# Nanobody recognition of a Rap1a immunity protein domain

The target is a Rap1a immunity protein domain-containing protein from Comamonadaceae, and the starting design is a 115-residue nanobody modelled against its helices and adjoining loops. All structures and binding effects here are computed, not measured, and may be mistaken.

Target sequence: MKLMFTIASAALLSAASLSFAAEPARFSKDEKALQKAVSDTEMCFHLAGEFNGDGSARDKEINRMQRKHCNKAGQQLLQKAYRANPQDARLYPAVLMLNSLTTEFLPKAEVARLCAASKTELVCP

Starting design: QLQLVESGGGLVQAGGSMRLSCAASRNIIDYAVGWHRQAPGKQRELVAKIMGALTFYADSVKGRFTISRDNTKNTVYLQMNSLKVEDTAVYYCAAQDLDDFDQYWGQGTQVTVSS

Predicted complex (target, then binder):
Amino acid sequence: MKLMFTIASAALLSAASLSFAAEPARFSKDEKALQKAVSDTEMCFHLAGEFNGDGSARDKEINRMQRKHCNKAGQQLLQKAYRANPQDARLYPAVLMLNSLTTEFLPKAEVARLCAASKTELVCP
Amino acid sequence: QLQLVESGGGLVQAGGSMRLSCAASRNIIDYAVGWHRQAPGKQRELVAKIMGALTFYADSVKGRFTISRDNTKNTVYLQMNSLKVEDTAVYYCAAQDLDDFDQYWGQGTQVTVSS
């Protein structure tokens, strides 16, 4: 007797689940402080050095936003979260941005690992 | 309080190369450091920025200019290759402290590209 016992049904279910869970960086309701730390760090990175030096309304707005988003407590929380779970790829773009905003707390090999896993062009050589 | 001094500017023929230096009066590891340029009658524009190991370039200079930093000398460089007449400007070194966001500017150095 041949046959043919297919296990196709089980495979379909698992693929759908995994795909859906891999959507852009999602944070649970328990992770509001981490979500804010990520967002603030990304904004801080984009604002750094963007002034024109002319004292314009734009320069003043950039400085105001830097004071709002470039906060050390959030940056420390992001570092701590990364060290607790270095495989949490949701954090990789923000961690790479934080590395450039500070004294480069990541070894070069770790930067390369995060860049290989992340598709973020702005922070990867 | 931080003082920035540019050097290396001058006259160069189109297609030539030039390296600018920005010497800082103290350690600049916690600064976003950039080169800006201003041609007569135009607004100052960011040309290149270095922050940690990461670099950023304006589209008009990408592939021709390279920013780098030597932290042991408190110096940031701008290597300019394949220079064009359109690159003629006063080049300014600027730094922003990433802790308190204060801005510091050098006096500028003239780069003139002749055809």

Numbering runs sequentially along each chain, without an antibody scheme. From the binder's CDR2 loop, Lys49 hydrogen-bonds to the backbone of target Ala48, Met51 lies against target Ala48 and Leu101, and Leu54 meets target Phe45 and Ser100. Ile29 of CDR1 touches target Thr103.

In CDR3, Gln96 and Gln103 contact target Phe51, Leu98 meets target Leu101, and Asp99 forms a salt bridge with target Lys72. Binder Phe101 rests on target Gln66, Arg67 and Cys70.

Each round mutates the working design, meaning the best so far.

## Round 1: F101K

The prediction for F101K is greatly impaired binding. The binder gives up the ring that covers target Gln66, Arg67 and Cys70, and no reliable pose emerges. A positive charge near Arg67 may compound the loss of packing.

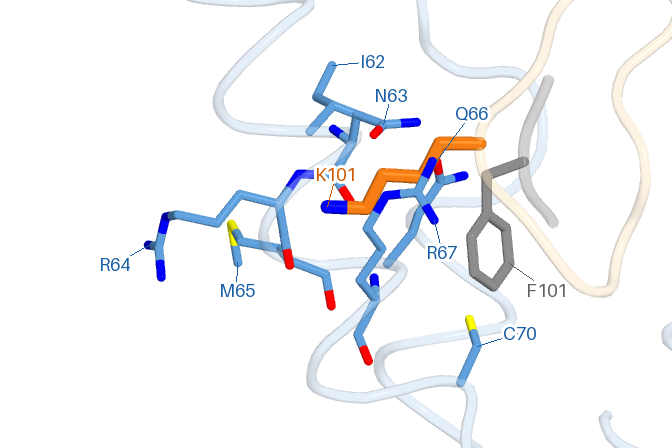
F101K laid onto the earlier pose near target Gln66, Arg67 and Cys70, with the old side chain gray, the new one orange and target residues blue. These views use one predicted model apiece and draw its polar contacts as dashes; a bond that most other predictions lack is treated as absent in the text.

## Round 2: F101N

The F101N variant is predicted to bind far worse than the working design, and its placement is uncertain. Asparagine is neutral, so charge cannot explain both failures. At this stage the interface seems to depend on the ring's packing.

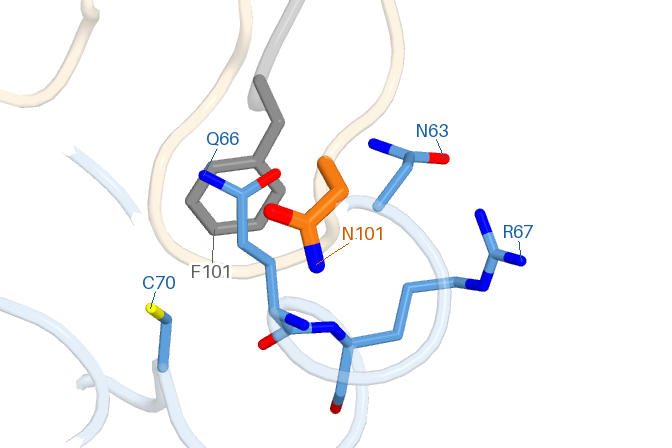
F101N beside target Asn63, Gln66, Arg67 and Cys70.

## Round 3: F101Q

If F101Q is introduced, binding is expected to weaken sharply. Glutamine reaches one methylene further than asparagine, yet it too yields no dependable pose. The starting sequence remains the working design.

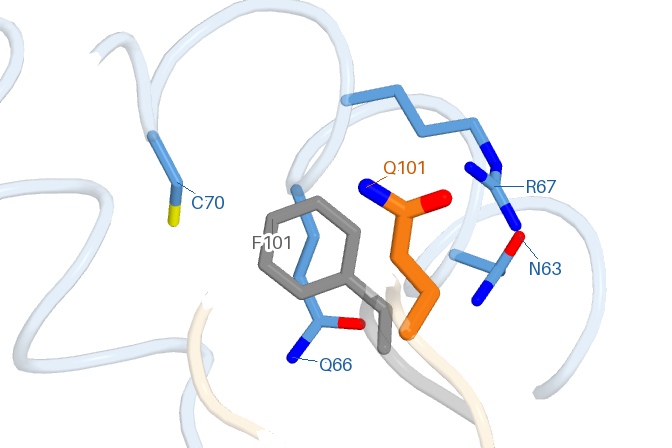
F101Q laid onto the earlier pose, with target Gln66, Arg67 and Cys70.

## Round 4: Q96W

For Q96W, the model gives improved binding, and the mutation is kept. Binder Gln96 touches target Phe51 and hydrogen-bonds to Gln66, whereas tryptophan lies against target Ala48 and Gly49. Such small residues leave the main chain accessible, which plausibly suits a broad, flat ring.

The pose shifts, giving binder His36, Arg44 and Lys49 hydrogen bonds to the backbones of target Gly49, Asn52 and Phe45, respectively. Binder Asp100 and Phe101 release target Arg67. The gain may therefore reflect the new seating as well as the ring.

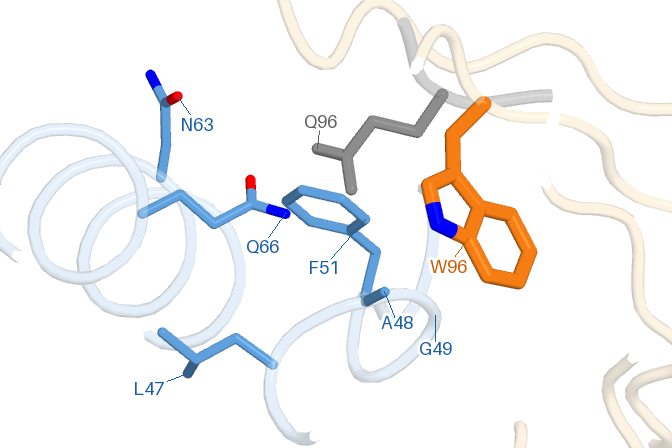
Q96W among target Ala48, Gly49, Phe51 and Gln66.

## Round 5: A53W

The A53W variant is modelled as a worse binder than the working design. Binder Ala53 touches target Pro125 and bonds through its backbone to Glu104. Tryptophan bonds to and leans on Glu104 but leaves Pro125. The binder shifts and exchanges the hydrogen bonds gained in round 4 for others, suggesting that the rigid ring fits only at a cost elsewhere.

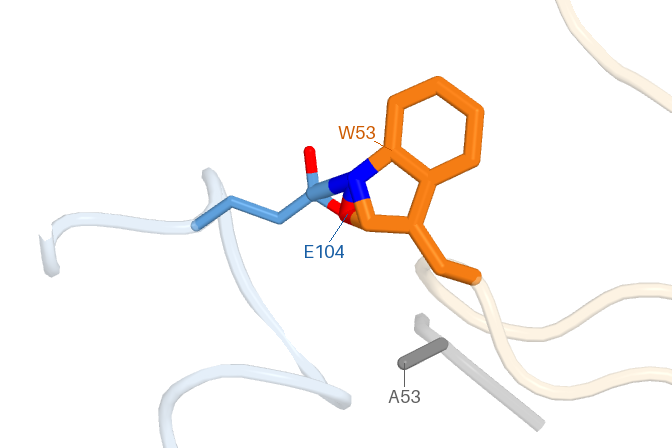
A53W beside target Glu104, with the old binder laid onto the new pose.

## Round 6: Y57V

With Y57V, binding is expected to weaken. Binder Tyr57 reaches target Val123, while the shorter valine finds no lasting partner. The pose moves and again sheds the round 4 hydrogen bonds, so tyrosine may help set the binder's orientation.

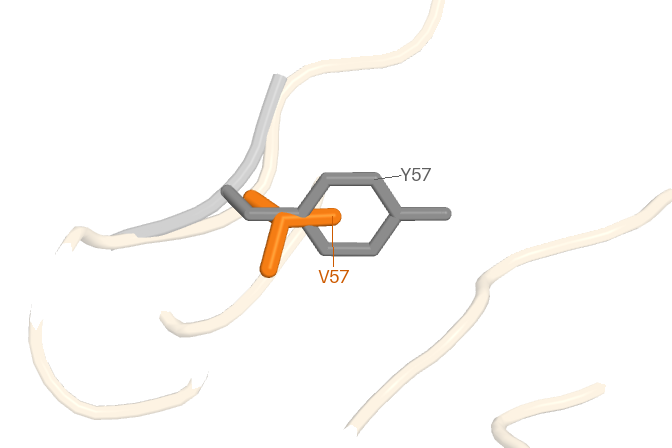
Y57V with the old binder laid onto the new pose and no target residue near enough to draw.

## Round 7: K49W

The computed result for K49W is severely impaired binding, with no trustworthy pose. Binder Lys49 lies along target Phe45 and hydrogen-bonds to the backbones of Phe45 and Ala48. Its flexible chain and ammonium tip suit backbone carbonyls in a way that a bulky indole probably cannot match.

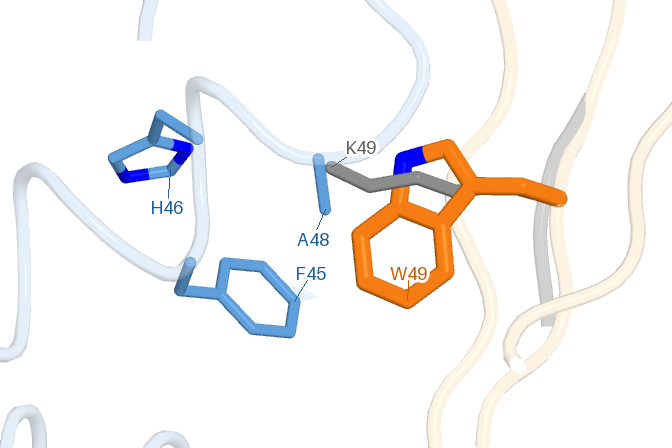
K49W laid onto the earlier pose, near target Phe45, His46 and Ala48.

## Round 8: M51E

The M51E variant is a far poorer predicted binder than the working design. Binder Met51 nestles among target Phe45, Ala48 and Leu101, with its backbone bonded to Ser100. The variant has no settled placement, likely because glutamate would have to shed water to enter this nonpolar patch.

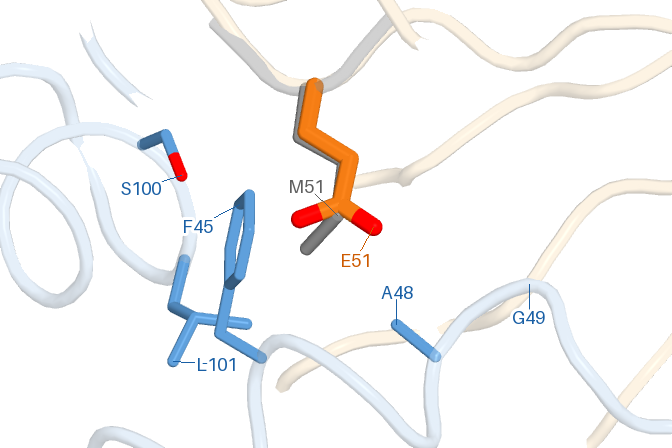
M51E among target Phe45, Ala48, Ser100 and Leu101.

## Round 9: F101L

Introducing F101L is predicted to weaken binding. Binder Phe101 now contacts target Gln66 and Cys70, whereas leucine meets Asn63 and Arg67 in a different pose. Hydrophobic character alone apparently does not reproduce the ring's fit.

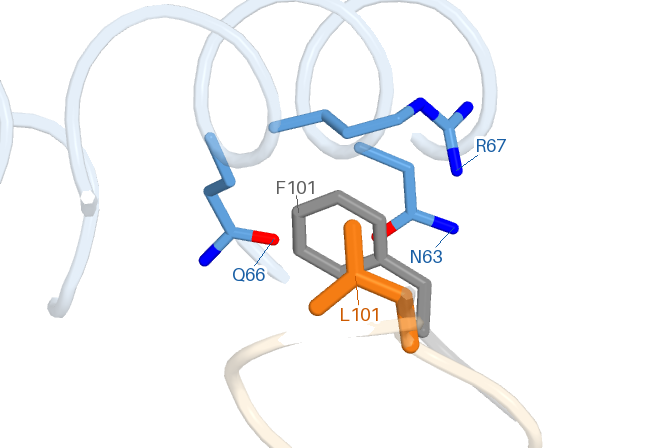
F101L near target Asn63, Gln66 and Arg67, with the old binder laid onto the new pose.

## Round 10: K49A

For K49A, the prediction is much weaker binding. Alanine cannot make lysine's side-chain bonds to target Phe45 and Ala48, and the complex is left poorly defined. Since both a large and a small replacement fail, lysine's reach and hydrogen bonding seem to be what matter.

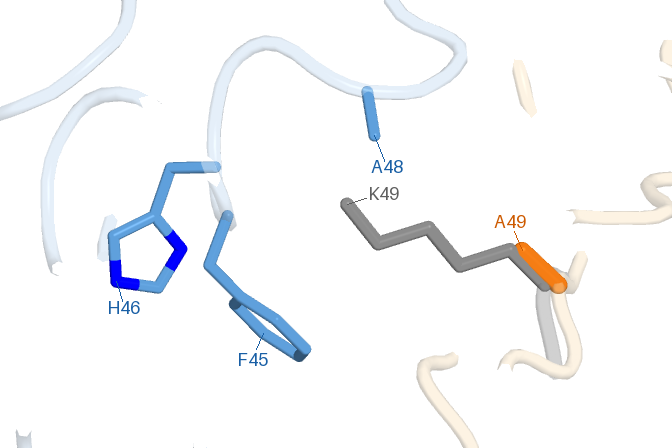
K49A laid onto the earlier pose, beside target Phe45, His46 and Ala48.

## Round 11: L54D

The L54D variant is computed to bind far worse than the working design. Binder Leu54 sits among target Phe45, Leu96, Ser100 and Cys124, and aspartate gives no credible pose. As at position 51, a carboxylate appears ill suited to largely nonpolar surroundings.

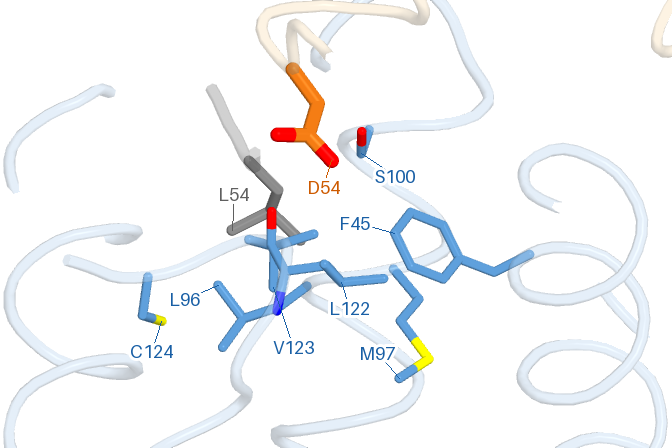
L54D among target Phe45, Leu96, Ser100 and Cys124.

## Round 12: F101W

If the binder carries F101W, predicted binding stays about the same. Tryptophan keeps the contacts with target Gln66 and Cys70 and adds Cys44, Leu47, Ala48 and Phe51. The contacts do not explain why this wider footprint brings no gain, and the mutation is not adopted.

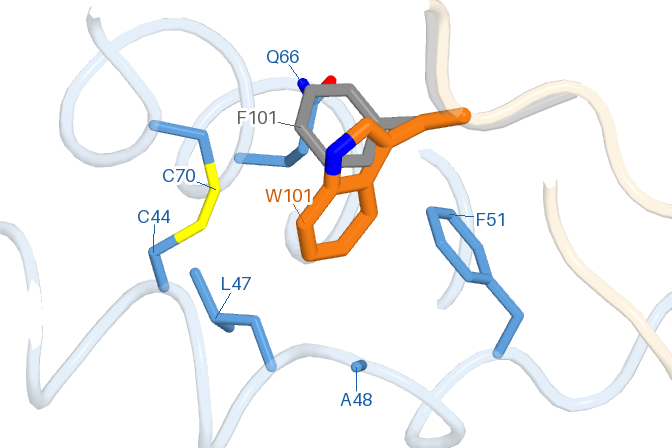
F101W with target Cys44, Leu47, Ala48, Phe51, Gln66 and Cys70.

## Round 13: A53L

The model returns essentially unaltered binding for A53L. Leucine preserves the backbone bond to target Glu104 and the contact with Pro125, and also reaches Val111. However, binder Arg44 loses its bond to target Asn52, and the changes may cancel. The working design keeps alanine.

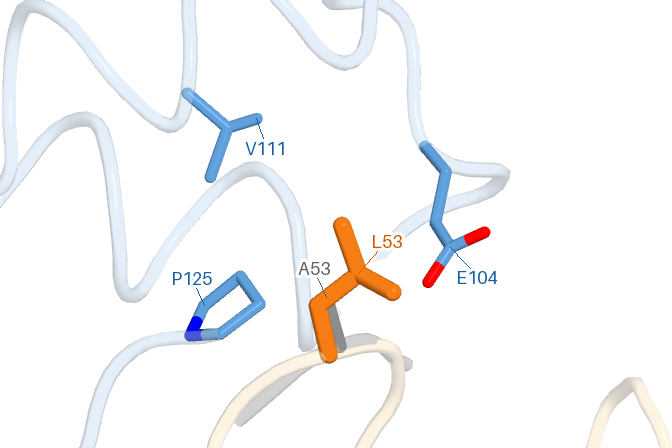
A53L beside target Glu104, Val111 and Pro125.

## Round 14: L98N

The L98N variant is a better predicted binder than the working design, and the mutation joins Q96W. Both side chains touch target Leu101, and binder Met51 loses its backbone bond to target Ser100, so the contacts offer no clear explanation. A smaller, polar residue may simply be easier to accommodate here.

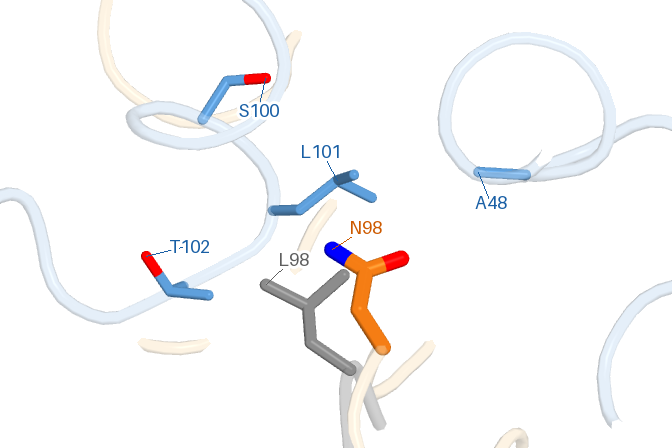
L98N near target Ala48, Ser100, Leu101 and Thr102.

## Round 15: F101N

When F101N is introduced into this working design, binding is predicted to improve, and the mutation is carried forward. Phenylalanine rests on target Gln66 and Cys70, while asparagine only grazes Gln66 and Arg67. In the shifted pose, binder Asp30 meets target Thr103, and binder His36 trades its bond to target Gly49 for packing and a backbone bond at Phe51. Binder Leu46 also leaves Gly49, and binder Lys49 loses its bond to target Phe45.

The same mutation fares very badly in round 2, and only Q96W and L98N distinguish the two backgrounds. Trp96 may supply packing that makes Phe101 dispensable, although the comparison does not separate its role from that of Asn98.

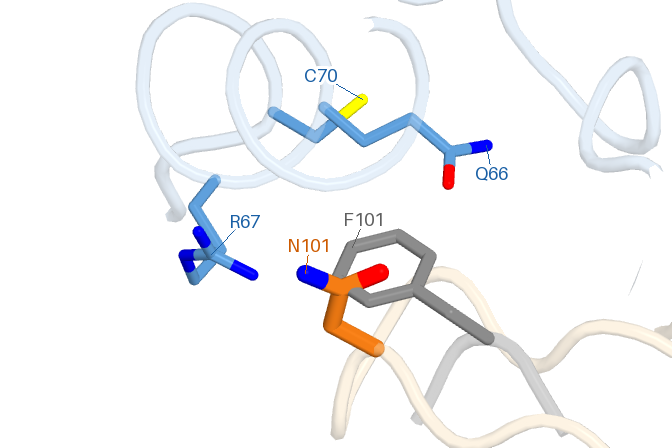
F101N beside target Gln66, Arg67 and Cys70.

## Round 16: Q103Y

The prediction for Q103Y is greatly impaired binding, so glutamine stays. Binder Gln103 lies against target Phe51 and hydrogen-bonds to Asn63. Tyrosine contacts target Gly49, Phe51 and Gln66, bonding to Gln66 and the Phe51 backbone. Meanwhile binder His36 moves from target Phe51 to Asn52, and binder Arg44 loses its backbone bond to target Asp54. Tyrosine's local gains may come at the expense of a better arrangement around this loop.

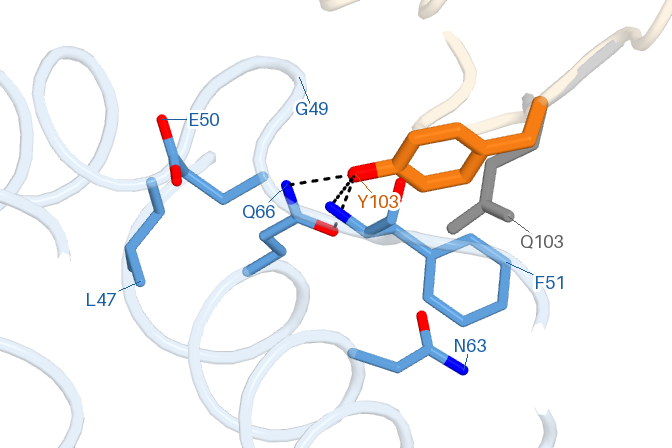
Q103Y among target Gly49, Phe51, Asn63 and Gln66.

## The resulting design: Q96W, L98N and F101N

The best design overall carries these three mutations. It is predicted to bind far better than the starting design, with moderate confidence in the modelled interface.

Final design: QLQLVESGGGLVQAGGSMRLSCAASRNIIDYAVGWHRQAPGKQRELVAKIMGALTFYADSVKGRFTISRDNTKNTVYLQMNSLKVEDTAVYYCAAWDNDDNDQYWGQGTQVTVSS

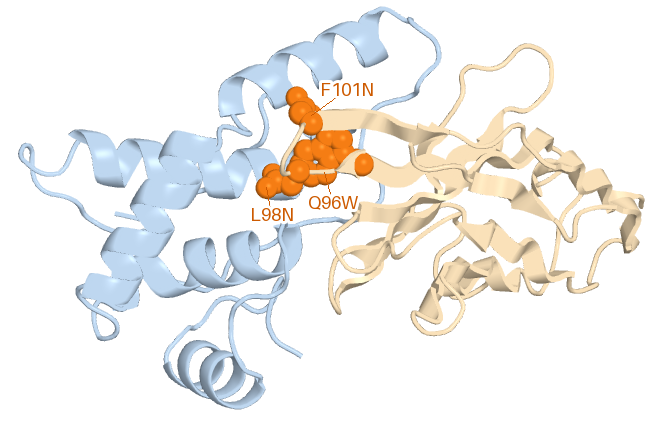
The whole final complex, with the target pale blue, the binder pale orange and side chains that differ from the start as orange spheres.

## What the target wants from a binder

Around target Phe45 and Ala48, the predictions favor a CDR2 with lysine at 49 to bond to the backbone and nonpolar side chains at 51 and 54. Replacing that lysine, or putting an acid at either nonpolar site, is heavily penalized. Binder position 53 accepts alanine or leucine more readily than tryptophan, and 57 prefers tyrosine to valine.

In CDR3, they favor tryptophan at 96, which ends up against target Cys44, Ala48, Phe51, Cys70 and Leu101. Asparagine suits 98, where it hydrogen-bonds to target Gln75 in the final model. At 103, tyrosine is best avoided in favor of glutamine, which shares target Phe51 with binder His36, Ala94 and Trp105.

The preference at binder position 101 depends on context. An aromatic ring does best until Trp96 and Asn98 are both present, when the predictions favor a small, polar asparagine. Added bulk is not reliably rewarded, even when it touches more of the target.